Side-chain choices in a nanobody against a trafficking protein particle complex subunit

The target is a eumetazoan trafficking protein particle complex subunit, or possibly one domain of it: MAVCVSVIGKENSPLYVWVGSGREELHLHYLAHTGLDVIQEKITSVTKTPGDTRDLYLGLLYATEEYKVFGYTTNTRIKFVIITDAANTTLRDNEIRMMFRRLHSLYTNVVCNPFYIPGHQISSREFDKGVAALVAGN

The binder is a 118-residue nanobody that starts as: EVQLVESGGGLVQPGGSLRLSCAASGFKVSIFAMSWVRQAPGKGLEWIGRINVVATTNYNPSLQSLVTISRDNSKNTLYLQMNSLRAEDTATYYCARKKPWSSDFDYWGQGTTVTVSS

This is the structural model for those sequences.
Amino acid sequence: MAVCVSVIGKENSPLYVWVGSGREELHLHYLAHTGLDVIQEKITSVTKTPGDTRDLYLGLLYATEEYKVFGYTTNTRIKFVIITDAANTTLRDNEIRMMFRRLHSLYTNVVCNPFYIPGHQISSREFDKGVAALVAGN
Amino acid sequence: EVQLVESGGGLVQPGGSLRLSCAASGFKVSIFAMSWVRQAPGKGLEWIGRINVVATTNYNPSLQSLVTISRDNSKNTLYLQMNSLRAEDTATYYCARKKPWSSDFDYWGQGTTVTVSS
């Protein structure tokens, strides 16, 4: 299952970090931040072909004995990181892609609110509920 | 408890080589970005380079031909290989772990001193 969901702003600051109940929060923050470092390296090394549409889903960024870390980036340099247990065999690549698409939609709803200040932490009950549904498999 | 302990420093002649070690405890070096930094006597801190979670290295351009950073995940140890040493490489050498979501380091070792002298 997903144990951490992160939204990372253009300035590479965390806009939202959810960590599953009973997990070491500081440790998951480190793993998500390491995921951002890998995303930054992937973005920097991506082809410079003009007009090239790149897949927003970056797939598995890295794995440890305990966790798998997946990445996604928007065309506006917002990044998402989702972390799953390494032992979880029920979440396949297509399901991870779907989770990112749902998270992207939730984020889009936040930025469509004219009172939201881009770059600030996300503080929204609807976003919280959306993330809770996402990690529960709804 | 997080600890970083550097070792392998000492006196070396100009033109020599030296490998420094940084033994880590309380965390796995394989899941963090780790850096080497040095401070020559009376000077400020100079960043040497880093190794990230996927073992990609980045170096200070002025040093990149002289240094190599590596790690051994089974020993939880970070290394700095230095070649063609000169007197100006005399410094205290530190390993450091990067803070999450920051450009700062949260843990430093006590350092190991390298003196390059004939």
């Amino acid at each position: 299952m997903a144990v951490c969901v992160s939204v990372i702003g253009k300035e590479n600051s965390p806009l939202y970090v959810w960590v599953g109940s009973g997990r070491e929060e500081l440790h998951l923050h480190y793993l998500a931040h390491t995921g951002l470092d890998v995303i930054q390296e992937k973005i920097t090394s991506v082809t410079k072909t003009p007009g090239d549409t790149r897949d927003l889903y970056l797939g598995l960024l890295y794995a440890t004995e305990e966790y798998k870390v997946f990445g996604y980036t928007t065309n506006t340099r917002i990044k998402f990181v989702i972390i799953t247990d390494a032992a979880n065999t029920t979440l396949r690549d297509n399901e991870i892609r779907m989770m990112f698409r749902r998270l992207h939609s939730l984020y889009t709803n936040v930025v469509c609110n004219p009172f939201y200040i881009p770059g600030h932490q996300i503080s929204s009950r609807e976003f919280d509920k959306g993330v809770a549904a996402l990690v529960a498999g709804n | 408890e997080v600890q970083l302990v550097e070792s392998g420093g000492g006196l070396v002649q100009p033109g020599g080589s030296l490998r420094l070690s940084c033994a880590a405890s309380g965390f796995k070096v394989s899941i963090f970005a780790m850096s080497w930094v040095r401070q020559a006597p009376g000077k400020g801190l100079e960043w040497i380079g880093r190794i990230n979670v996927v073992a990609t290295t980045n170096y200070n351009p002025s040093l990149q031909s002289l240094v190599t950073i590596s790690r051994d995940n089974s020993k939880n140890t970070l290394y700095l290989q230095m070649n063609s040493l000169r007197a100006e490489d005399t410094a205290t050498y530190y390993c450091a772990r990067k803070k999450p979501w920051s450009s700062d380091f949260d843990y430093w070792g006590q350092g190991t001193t390298v003196t390059v002298s004939s």

The site is mostly helical and centers on target residues Leu26 to Glu41. At the start, the binder's CDR1 loop reaches target His27, Tyr30, Thr64 and Glu65, while CDR2 rests on target Thr34 and Tyr62. CDR3 meets target His29 and Tyr30 and sets its Trp101 among target Ile8, Pro14, Ala32, His33 and Leu36.

Numbering is sequential along each chain and follows no antibody scheme. All structures and binding effects here are computed, so experiments might tell a different story.

Q: Binder Pro100, in CDR3, lies against target His29 and Tyr30. What does Pro100Phe do?

A: The replacement is predicted to be deleterious, so proline stays. The mutant cannot be placed reliably on the target, which leaves no contacts to interpret. Proline's rigid ring may help shape the loop.

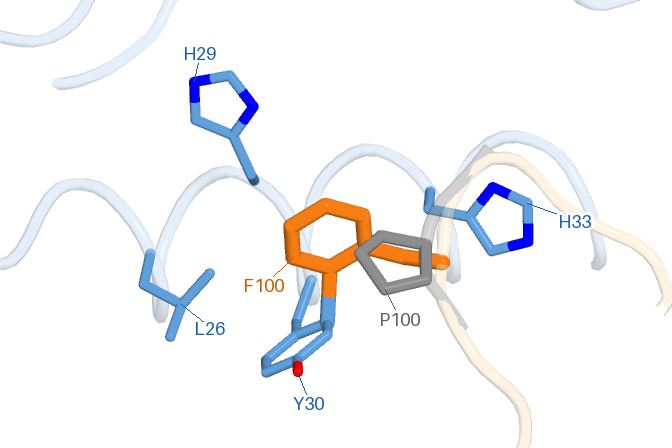
Pro100Phe, with the old side chain in gray, the new one in orange, and target Leu26, His29, Tyr30 and His33 in blue. Only one of the repeated predictions is pictured each time, with dashes for its possible hydrogen bonds; some don't hold up in repeat predictions, and the text doesn't count them.

Q: How does the smaller, polar Pro100Asn fare in the same spot beside target His29 and Tyr30?

A: Computed binding goes down, and the binding geometry is again uncertain. Since both an aromatic ring and an amide fall short, losing proline itself may be the problem.

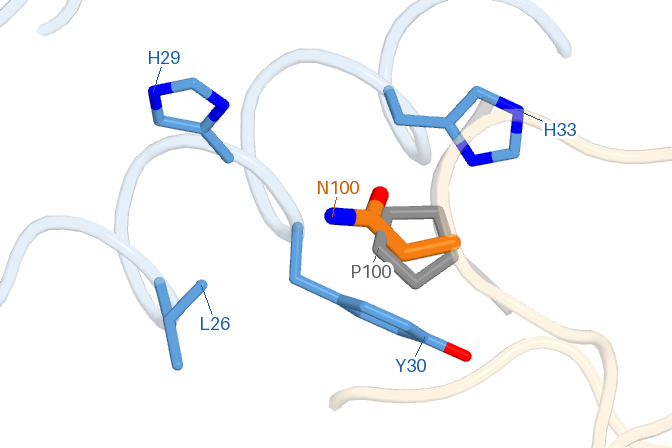
Pro100Asn with target Leu26, His29, Tyr30 and His33.

Q: Binder Lys98, in CDR3, only grazes target Tyr30. What happens when Lys98Glu reverses its charge?

A: This is predicted to stabilize the complex, and the mutant becomes the working design. Glu98 hydrogen-bonds to target Tyr30 through its backbone, so the new charge probably acts indirectly, perhaps by changing how the loop settles.

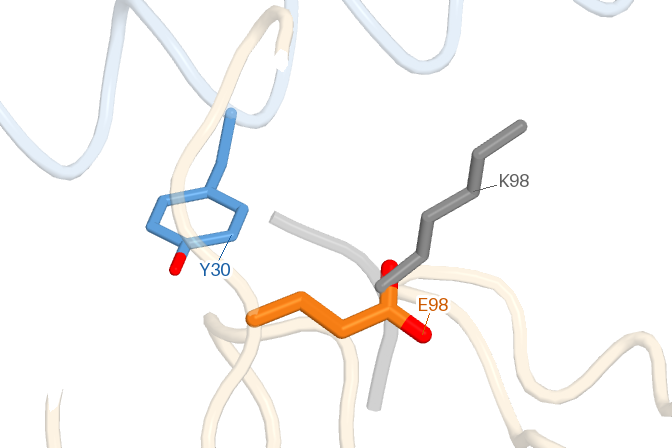
Lys98Glu beside target Tyr30.

Q: In the working design, binder Arg97 makes only faint contact with target Leu26 and Tyr30. What about another CDR3 charge reversal, Arg97Glu?

A: It is computed to be strongly unfavorable, and no dependable binding geometry emerges. Arginine's sparse contacts do not explain so large an effect, though it may support the loop's structure.

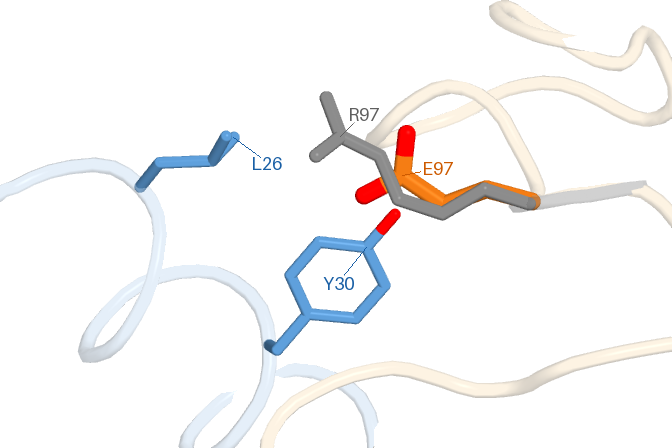
Arg97Glu, overlaid on the working design's pose, with target Leu26 and Tyr30.

Q: Binder Phe32, in CDR1, presses against target Leu26 and Tyr30. How does the larger ring of Phe32Trp compare?

A: The mutant is predicted to destabilize the complex. Tryptophan keeps the same partners, binder Ala33 gains a backbone hydrogen bond to target Tyr30, and binder Val53 meets target Tyr62. However, binder Glu98 loses its bond to target Tyr30, suggesting that the extra bulk forces a costly rearrangement.

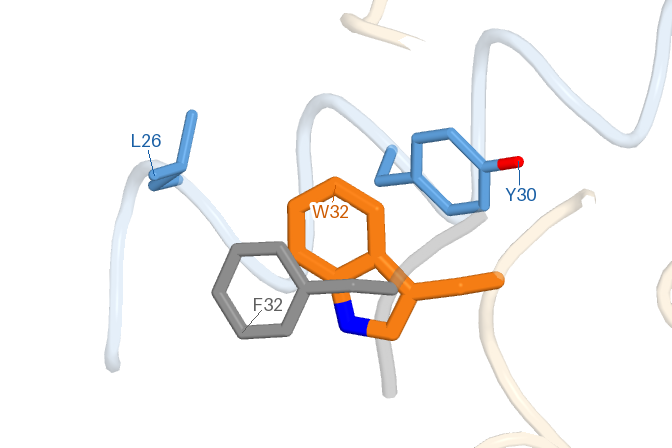
Phe32Trp with target Leu26 and Tyr30.

Q: What if Arg97Trp puts an aromatic ring where the binder's arginine skims target Leu26 and Tyr30?

A: Computed binding goes down. Trp97 packs against both residues and hydrogen-bonds to target Tyr30, so the contacts do not account for the loss. Together with Arg97Glu, this suggests that arginine's charge or shape matters.

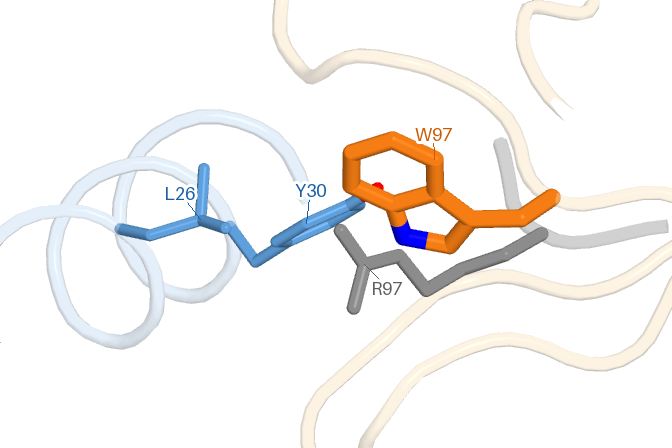
Arg97Trp beside target Leu26 and Tyr30.

Q: Binder Glu98 has a backbone hydrogen bond to target Tyr30. What is the effect of Glu98Val?

A: It is computed to be unfavorable. The bond survives, and binder Asn52 even gains contact with target Thr34. Glutamate's advantage over both lysine and valine therefore seems to involve more than that bond, possibly its negative charge.

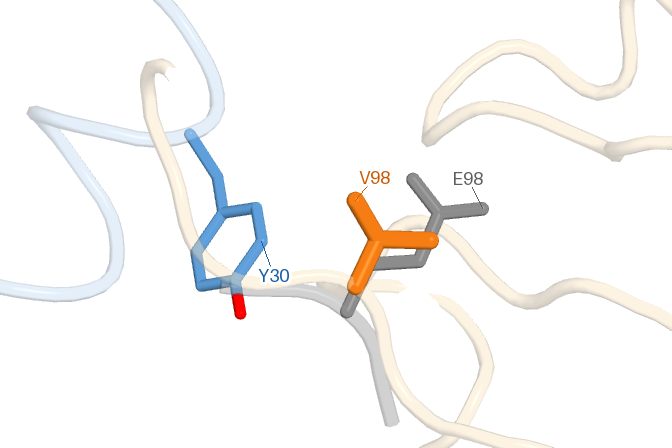
Glu98Val with target Tyr30.

Q: Binder Val53, in CDR2, sits loosely by target Tyr30, Leu31 and Thr34. What comes of Val53Gln?

A: The replacement is predicted to be deleterious. Glutamine hydrogen-bonds to target Thr34 and to the backbone of target Tyr30, but these bonds may not repay the cost of stripping water from a flexible amide.

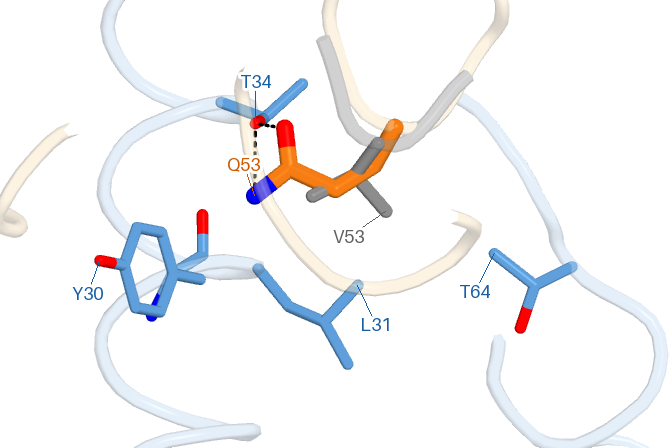
Val53Gln among target Tyr30, Leu31, Thr34 and Thr64.

Q: Binder Ala33, in CDR1, touches target Tyr30. How does the much bulkier Ala33Phe fare?

A: Computed binding goes up, and Phe33 joins Glu98 in the working design. The ring spans target Tyr30, His33 and Thr34, probably covering helix surface that a methyl group leaves open.

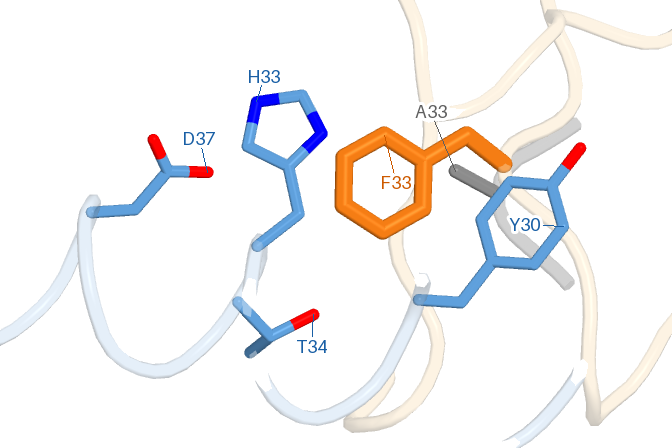
Ala33Phe with target Tyr30, His33, Thr34 and Asp37.

Q: Binder Lys99, in CDR3, hardly reaches target Tyr30. What does trimming it with Lys99Ala do?

A: The change is predicted to be neutral, and the working design keeps lysine. Alanine makes the same marginal contact, so the long side chain appears to add little.

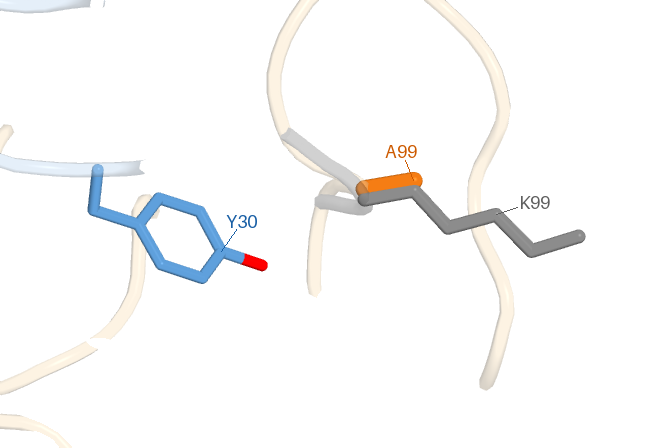
Lys99Ala near target Tyr30.

Q: Binder Pro100 now rests against target Leu26, His29 and Tyr30. What about the aliphatic replacement Pro100Leu?

A: Computed binding goes down sharply. Leucine gains a backbone hydrogen bond to target Tyr30 but loses target Leu26, and binder Trp101 loses its backbone bond to target His33. Proline may help hold its neighbor in position.

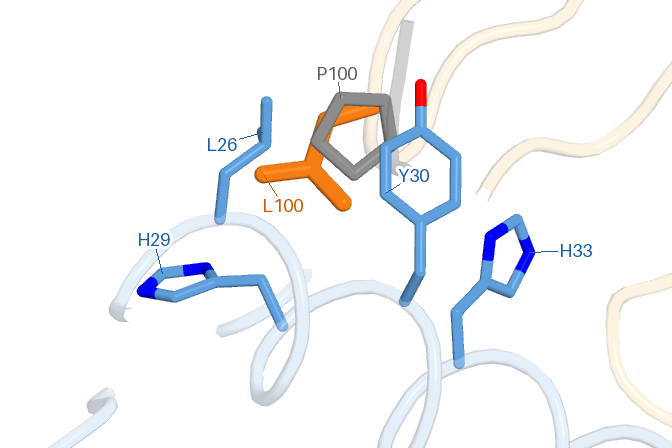
Pro100Leu with target Leu26, His29, Tyr30 and His33.

Q: And what if Pro100Tyr offers a phenol ring to the same patch of target Leu26, His29 and Tyr30?

A: This is predicted to be strongly deleterious. Tyrosine retains those partners and adds a backbone hydrogen bond to target Tyr30, while binder Val53 loses its packing on that residue. Every replacement tried here fares worse than proline, which points to a need for its compact shape or restricted backbone.

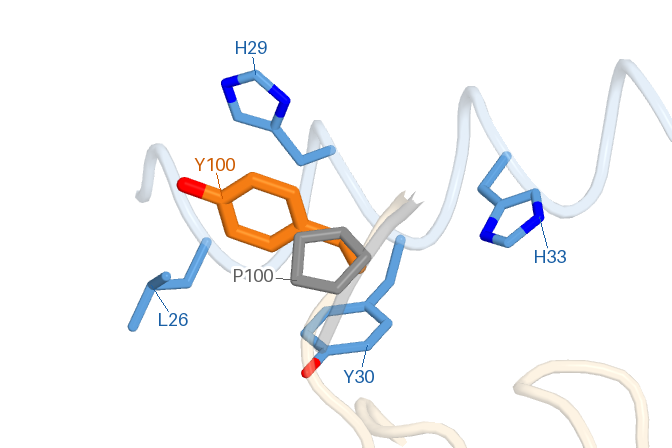
Pro100Tyr beside target Leu26, His29, Tyr30 and His33.

Q: Binder Val54, in CDR2, leans on Tyr62 in a target strand. What does one more carbon do in Val54Ile?

A: The replacement is predicted to be beneficial and is carried forward. Isoleucine keeps target Tyr62 and also reaches target Thr34, likely filling space between strand and helix.

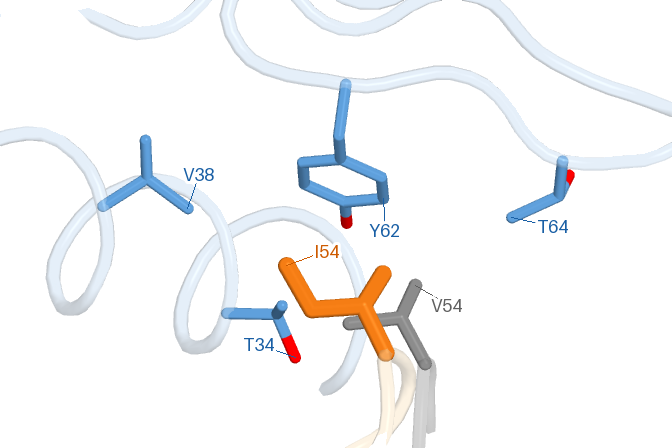
Val54Ile with target Thr34, Val38, Tyr62 and Thr64.

Q: Binder Asn52, in CDR2, hydrogen-bonds to target Asp37. How does Asn52Leu, similar in size but nonpolar, compare?

A: It is predicted to destabilize the complex greatly, so asparagine stays. Leucine only brushes target Asp37, and its side chain cannot donate a hydrogen bond. The carboxylate probably needs a polar partner here.

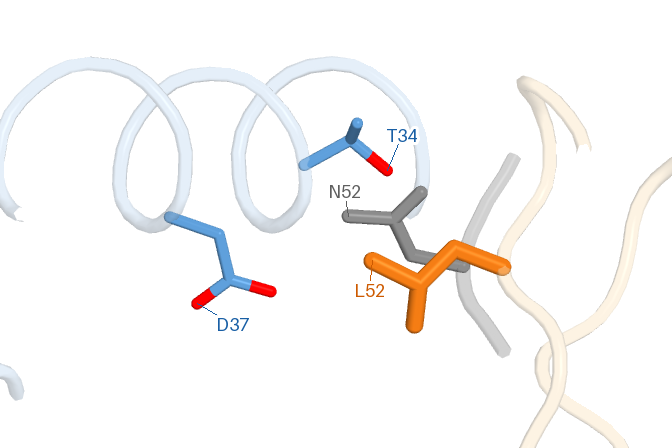
Asn52Leu with target Thr34 and Asp37.

Q: Binder Ile31, in CDR1, contacts target His27. What happens when Ile31Val shortens it?

A: Computed binding is essentially unchanged, and isoleucine is retained. Valine still meets target His27, so the extra carbon seems dispensable.

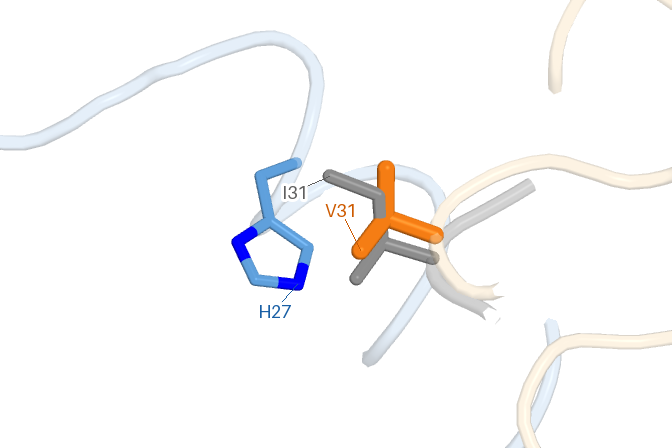
Ile31Val beside target His27.

Q: Binder Thr56, in CDR2, has no lasting contact with the target. What is the effect of Thr56His?

A: It is computed to be favorable and enters the working design. Histidine lies against target Glu41 and hydrogen-bonds to it. Its longer reach likely extends the interface along the helix.

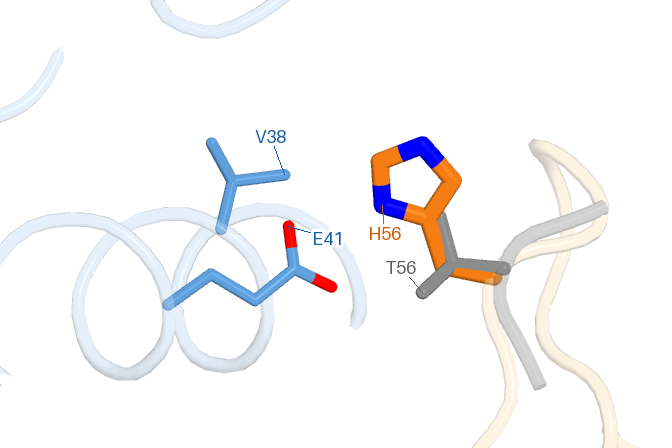
Thr56His with target Val38 and Glu41.

The best design overall is Ala33Phe/Val54Ile/Thr56His/Lys98Glu, which has a confidently modelled interface and is predicted to bind far better than the start: EVQLVESGGGLVQPGGSLRLSCAASGFKVSIFFMSWVRQAPGKGLEWIGRINVIAHTNYNPSLQSLVTISRDNSKNTLYLQMNSLRAEDTATYYCAREKPWSSDFDYWGQGTTVTVSS

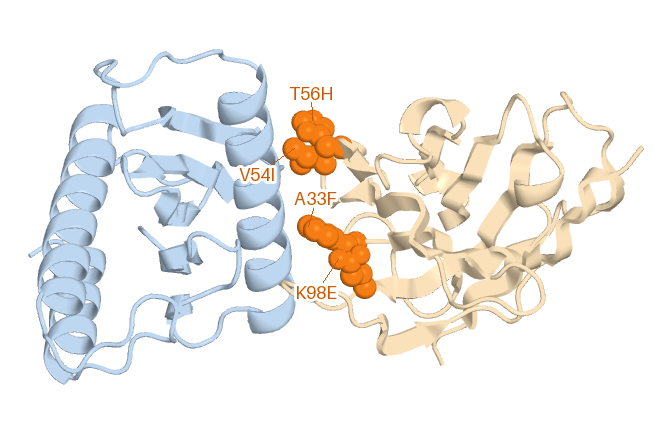
The whole final complex, with the target in pale blue, the binder in pale orange and the side chains of Ala33Phe/Val54Ile/Thr56His/Lys98Glu as orange spheres.

Against this target, the predictions favor a close nonpolar fit around target Tyr30 and Thr34. Binder Phe32, Phe33, Val53 and Pro100 surround the tyrosine, while binder Ile54 links the threonine to target Tyr62. Binder Trp101 appears to be an anchor, combining broad packing with hydrogen bonds to target His29 and His33, although no mutant tests it.

At the acidic part of the site, the predictions favor hydrogen-bond donors. Binder Asn52 pairs with target Asp37, which also forms a salt bridge with the untested binder Arg50, and binder His56 pairs with target Glu41. Within the binder's CDR3, Arg97, Glu98 and Pro100 are preferred, perhaps for the loop shape they support, whereas positions 31 in CDR1 and 99 in CDR3 tolerate the smaller residues tried.

The binder changes to avoid, by these predictions, are replacing Pro100 or Arg97, enlarging Phe32 to tryptophan, making position 52 or 98 nonpolar, and putting glutamine at 53. Several of these add contacts yet lower computed binding, so a new contact must be weighed against what the old residue provides.